Student: The target is the flagellar protein FliT from Zobellella denitrificans, with this sequence: MSHLARLLELDQELLAIFEQPEQLDEAALNTRLEERGALLQAVIAEANISPEQAQALVDRSRALKQGAEQARARLAERLATMKKGQASARAYNQVKQQE

The starting minibinder is: PPPSVRERREALERELAAARGDDSPASRLIRRLLKSIDQPGLPAELAEEIEELERLVAGTPLSPAEREALRASREARRRALREEYDALEAEDRD

The predicted pose of the binder on its target:
């Protein structure tokens, strides 16, 4: 499989991971990122790709950055919701005990 | 300007502090997943990769010296973040 074909496959897998971050497999994420980094550096060092191929890599890298940022924000929001729900449950239990 | 290590650490600490009073398995999993995404400095590294690729599109690729400087900077950032997270974990154990 060519470097570009493998990069496309990795990028698609990473985007899918970031769309469902609560089901994220940490080992799979790290393995894919490590392999992607190595392949991308090899492609850049050879500088043997067309401008169209380079632009596709730019576009997908931007999508990955947005996906990672959105995944992080969703996980942070999930934690905030869990903390708020926990506080509400404690308050409800306290009121019910005083009845 | 890009956020400093201190600024990124403070952002992560705010997220972890928001979850600090929740010991559920789901909360612990979500905190671990946040750490996985953030610990290698992933958004910053992707931004650097985008700049490298944009230089290829423009026909002005980074020189070998510029690429080596970028690699050294990445390694330093990864090391600093790893040390920061290790220190936070040590504090949590105590």
């Amino acid at each position: 499989m060519s470097h570009l074909a493998r990069l496309l496959e990795l990028d698609q897998e990473l985007l899918a991971i970031f769309e469902q971050p609560e089901q994220l497999d940490e080992a799979a994420l790290n393995t894919r990122l490590e392999e992607r980094g190595a392949l991308l550096q090899a492609v850049i060092a050879e500088a043997n790709i067309s401008p169209e191929q380079a632009q596709a890599l730019v576009d997908r890298s931007r999508a990955l950055k947005q996906g990672a940022e959105q995944a992080r924000a969703r996980l942070a929001e999930r934690l905030a919701t869990m903390k708020k729900g926990q506080a509400s449950a404690r308050a409800y239990n306290q009121v019910k005990q005083q009845e | 300007p890009p956020p400093s290590v201190r600024e990124r650490r403070e952002a992560l600490e705010r997220e972890l502090a928001a979850a600090r009073g929740d010991d559920s398995p789901a909360s612990r999993l979500i905190r671990r997943l946040l750490k996985s995404i953030d610990q290698p400095g992933l958004p910053a590294e992707l931004a650097e990769e985008i700049e490298e690729l944009e230089r290829l599109v423009a026909g002005t690729p980074l020189s070998p010296a510029e690429r080596e400087a970028l690699r050294a900077s990445r390694e330093a950032r990864r090391r600093a973040l790893r040390e920061e997270y290790d220190a936070l974990e040590a504090e949590d154990r105590d």

Tutor: All the structures and binding outcomes here are computational estimates, and none has been measured.

Student: With the starting design as the reference, what does L46→A in the binder do?

Tutor: It is predicted to impair binding. L46, in the binder's third helix, packs against target L64 and K65, whereas alanine reaches only K65. Binder A47 also loses its contact with target K65, and binder R67 loses a hydrogen bond to target Q41. The methyl group is probably too small to fill the space.

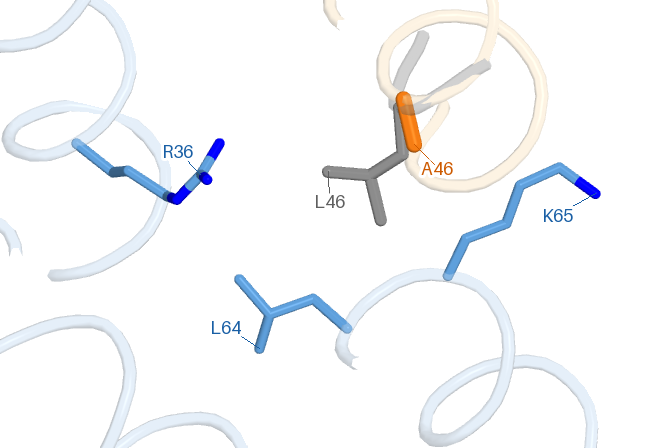
L46→A near target R36, L64 and K65, with the old side chain in gray, the new one in orange and target residues in blue. Here and below, any dashes link polar atoms that lie close in one sampled model; some don't hold up in repeat predictions, and the text doesn't count them.

Student: What about L33→I in the binder's second helix?

Tutor: This mutant scores below the reference. Leucine lies against target E22, L24, E26 and L75, and isoleucine keeps all but E26. The two are equally large, but isoleucine branches closer to the backbone, so shape seems to matter here.

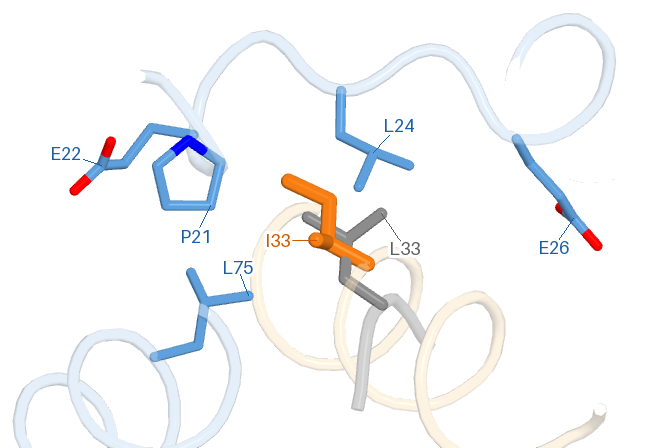
L33→I with target E22, L24, E26 and L75.

Student: How does Y85→L fare?

Tutor: It is expected to reduce affinity. Y85, in the binder's fourth helix, has no consistent contact with the target, yet the mutant cannot be placed reliably on FliT. The contacts don't explain this, though the tyrosine might support the binder's own fold.

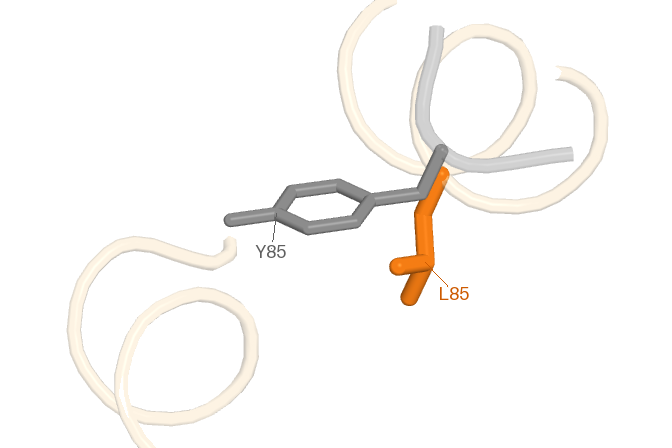
Y85→L laid onto the reference's pose, with no target residue close enough to be drawn.

Student: And V57→T, in the third helix?

Tutor: That is predicted to destabilize the complex severely. Valine rests on target A54 and Q55, while the threonine mutant has no dependable binding arrangement. Threonine has nearly the same shape but replaces a methyl with a hydroxyl, which may be costly to bury without a hydrogen-bond partner.

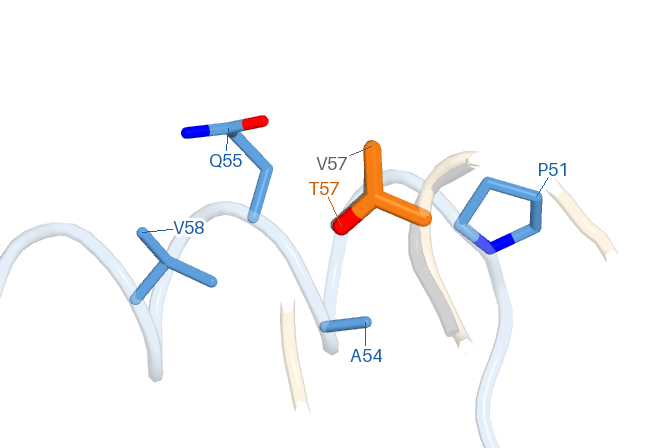
V57→T beside target P51, A54, Q55 and V58.

Student: What happens with E49→L?

Tutor: The mutant scores far below the reference. E49, also in the third helix, forms a salt bridge with target R36 and packs against target L40. Leucine could in principle offer the packing, but it cannot pair with a charge, and the mutant's placement is uncertain. The salt bridge is the likely loss.

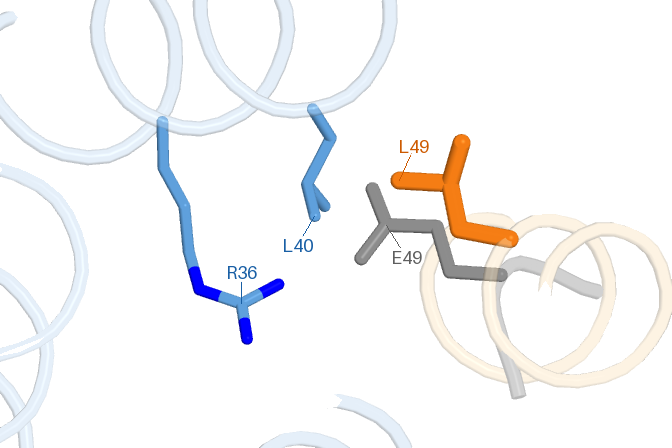
E49→L with target R36 and L40.

Student: Next door, what is the effect of I50→E?

Tutor: Binding is predicted to be impaired. Isoleucine lies against target S61 and R62, and with glutamate the model finds no convincing fit. An acid might seem to suit a nearby arginine, but the isoleucine probably uses that residue's hydrocarbon stem as a nonpolar surface.

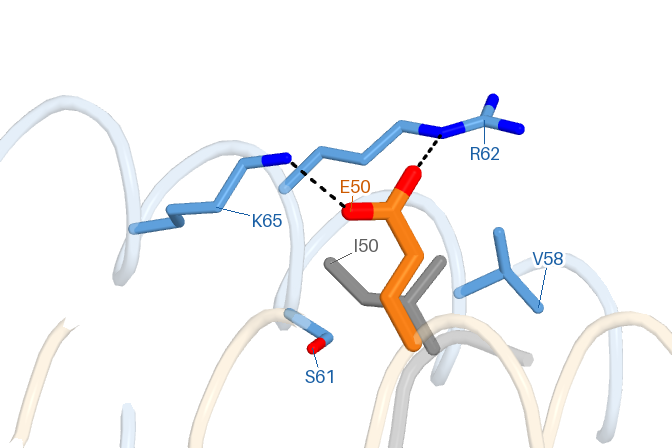
I50→E among target V58, S61, R62 and K65.

Student: How about R67→F in the fourth helix?

Tutor: Affinity is expected to drop sharply. R67 hydrogen-bonds to target Q41, including its backbone, and packs against target I44 and A45. The mutant has no reliable docked structure. A rigid phenyl ring cannot supply those hydrogen bonds or bend as arginine does, and either could account for the result.

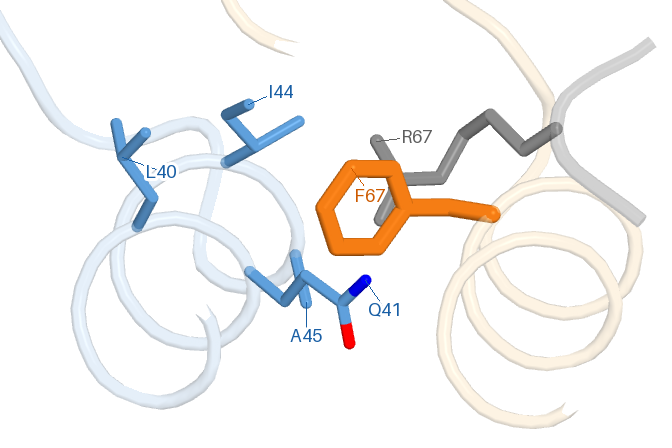
R67→F near target L40, Q41, I44 and A45.

Student: Where does E54→D leave the design?

Tutor: It scores below the reference. Both acids form a salt bridge with target R62 from the third helix, but the shorter aspartate no longer packs against target V58. Binder I50 picks up target K65, while binder E52 and R67 each lose a hydrogen bond to target Q41, and R67 leaves target I44. Length appears to count as well as charge.

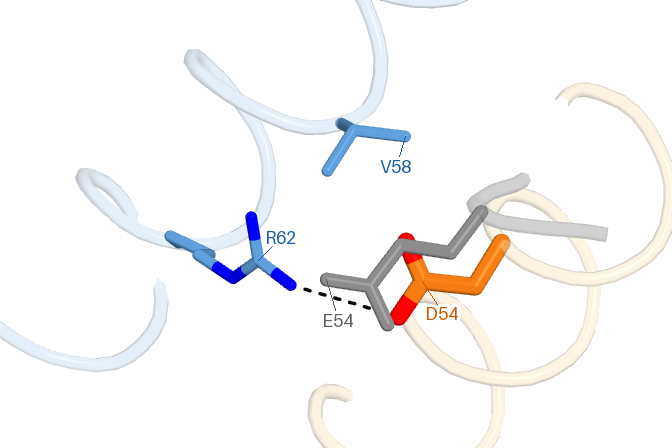
E54→D with target V58 and R62.

Student: Back at position 46, what does L46→Q do?

Tutor: It is predicted to impair binding greatly. Where leucine sits against target L64 and K65, glutamine leaves the whole arrangement in doubt. It has enough length, but ends in a polar amide. Together with the alanine result, this suggests the site needs nonpolar bulk.

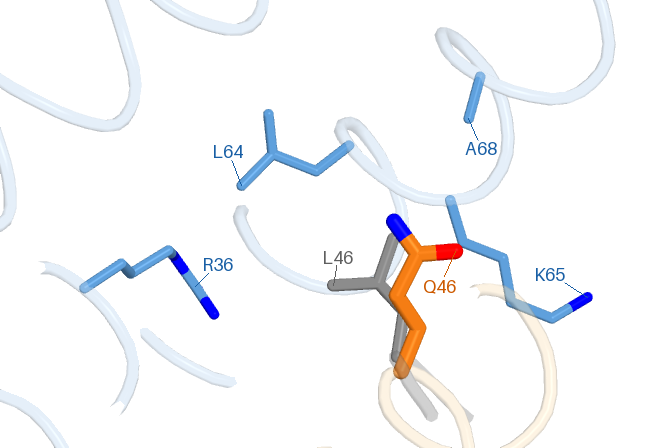
L46→Q near target R36, L64, K65 and A68.

Student: And E49→R?

Tutor: The complex is predicted to be strongly destabilized. The mutation replaces the acid paired with target R36 by a like charge, and no trustworthy binding geometry emerges. Repulsion may contribute, but uncharged leucine also fares very poorly, so the simplest shared explanation is the missing salt bridge.

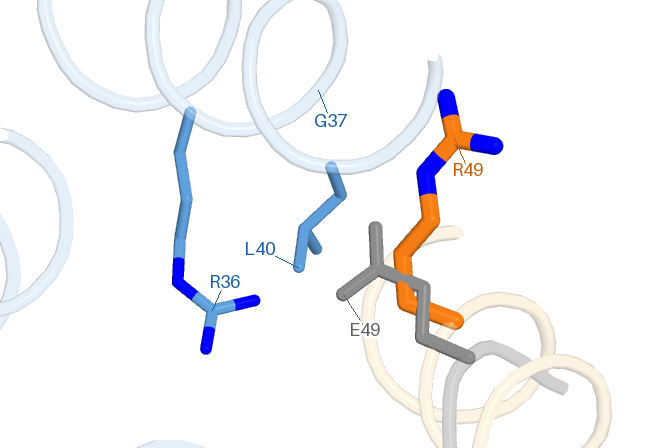
E49→R beside target R36, G37 and L40.

Student: What comes of L29→R in the second helix?

Tutor: It is predicted to improve binding. Leucine only grazes E22, in a loop of the target, whereas arginine makes a hydrogen bond to that residue's backbone. A long hydrogen-bond donor plausibly suits this polar edge better. The mutant becomes the reference.

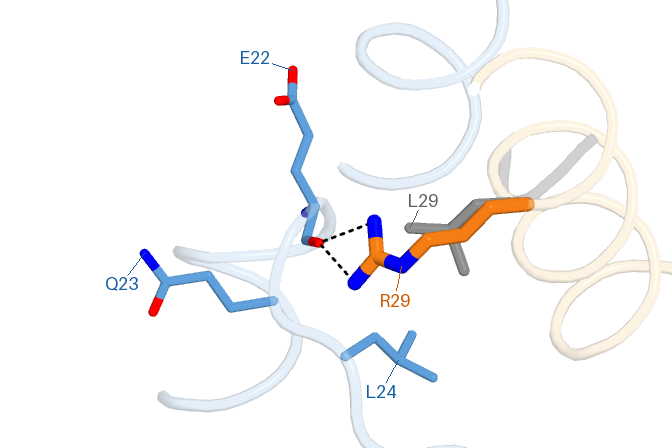
L29→R with target E22, Q23 and L24.

Student: With R29 in place, what does L46→F do?

Tutor: It scores above the reference. Phenylalanine keeps leucine's contacts with target L64 and K65 and extends to target F18 and A68. Binder E49 also begins to pack against target S61. The ring appears to fill a hydrophobic hollow that leucine only partly occupies, in keeping with the alanine and glutamine results. The reference now carries R29 and F46.

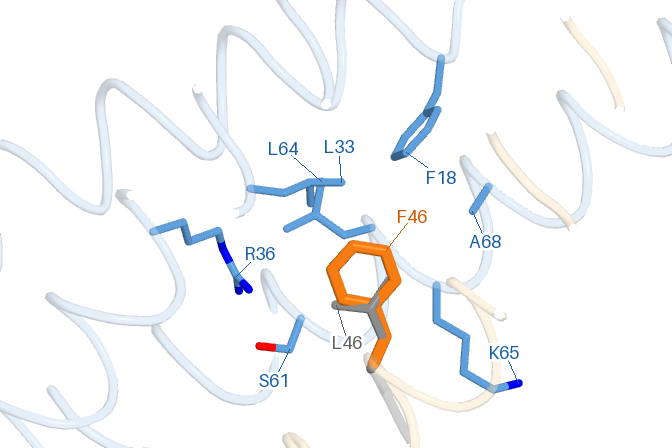
L46→F among target F18, L64, K65 and A68.

Student: How does L53→I compare with that reference?

Tutor: It is expected to reduce affinity. L53, in the third helix, packs against target L40, I44, L57 and V58. Isoleucine trades I44 for target A54. Elsewhere, binder F46 gains target R36, but binder I37, E49 and E54 lose their packing with target R72, S61 and V58, respectively. The different branching may disturb how the binder seats.

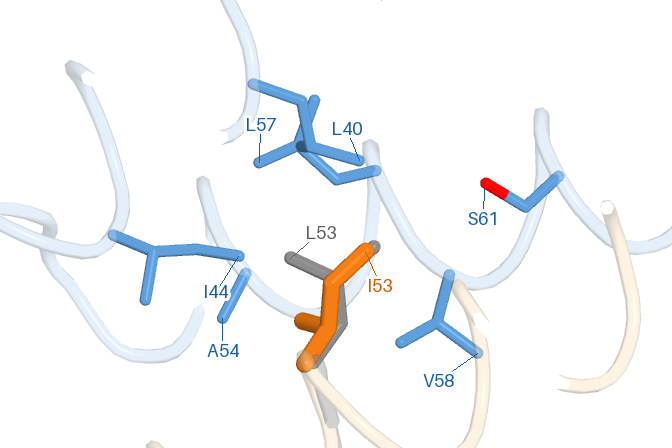
L53→I with target L40, I44, A54, L57 and V58.

Student: What about I50→F?

Tutor: This is predicted to destabilize the complex. The ring keeps target S61 and R62 and adds K65, but binder E49 loses target S61 and binder R67 loses a hydrogen bond to target Q41. An added contact need not mean a better fit. Taken with the glutamate mutant, this suggests a preference for a nonpolar side chain of moderate size.

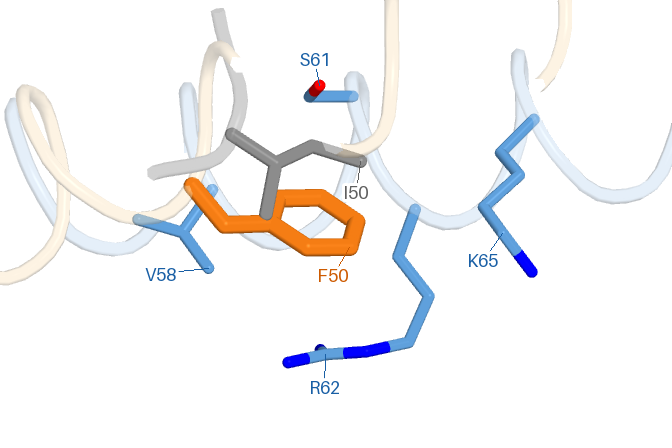
I50→F near target V58, S61, R62 and K65.

Student: What is the outcome of F46→P?

Tutor: It scores far below the reference. The ring that packs against target F18, L64, K65 and A68 is gone, and the mutant has no well-defined position on the target. Proline is small and lacks the backbone NH used in helical hydrogen bonds, so it probably leaves the hollow unfilled and may distort the third helix.

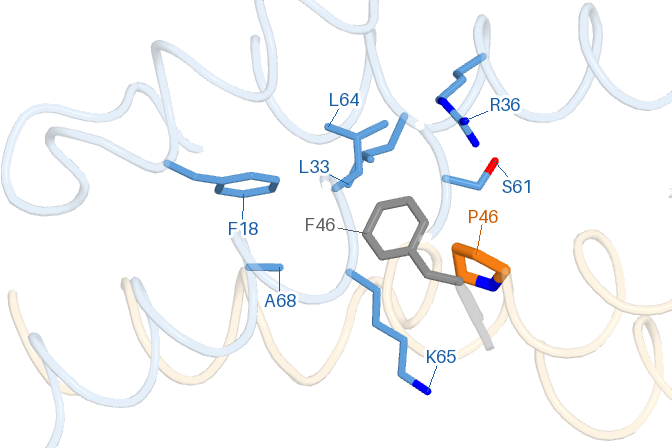
F46→P among target F18, L64, K65 and A68.

Student: And L34→F in the second helix?

Tutor: Affinity is expected to be enhanced. In the reference, leucine touches target R72 and L75, and phenylalanine reaches A76 as well. Binder E52 loses its hydrogen bond to target Q41, but the broader packing along the target helix seems to outweigh that. The mutation is kept.

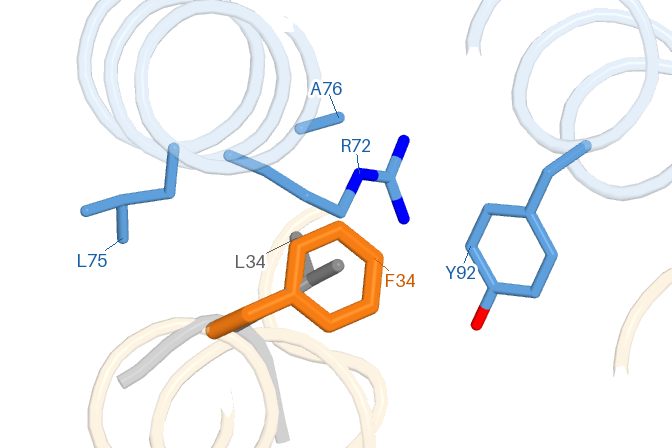
L34→F with target R72, L75, A76 and Y92.

Student: Which design is best overall?

Tutor: The one combining L29→R, L46→F and L34→F. It scores far above the starting design, and its interface is predicted with confidence. Its sequence is: PPPSVRERREALERELAAARGDDSPASRRIRRLFKSIDQPGLPAEFAEEIEELERLVAGTPLSPAEREALRASREARRRALREEYDALEAEDRD

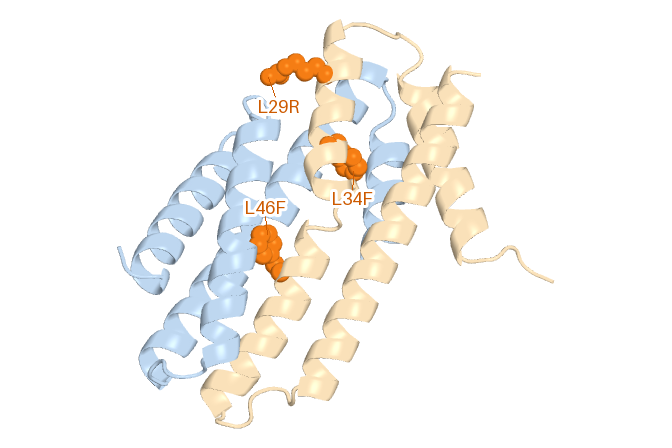
The final complex, with the target in pale blue, the binder in pale orange and the side chains that differ from the start as orange spheres.

Student: So what does this target want from a binder?

Tutor: The predictions favor nonpolar side chains matched to their sites along the binder's second and third helices. Phenylalanine suits position 46, against target F18, L64, K65 and A68, and position 34, against target R72, L75 and A76. Leucine is preferred to isoleucine at binder positions 33 and 53, while I50 and V57 are best left as they are. Binder I30, I37 and L42 add packing, and in the final model the first helix meets the target's C-terminal region around Y92, though no mutation probes these contacts.

Around that packing, the predictions favor specific polar partners: binder E49 for target R36, a full-length glutamate at 54 for target R62, and R29 for the backbone of target E22. They also favor keeping binder R67 and Y85, although neither shows a steady target contact in the final model. They argue against small, polar or helix-breaking residues at 46, an acid or an aromatic ring at 50, a hydroxyl at 57, and removing or reversing the charge at 49.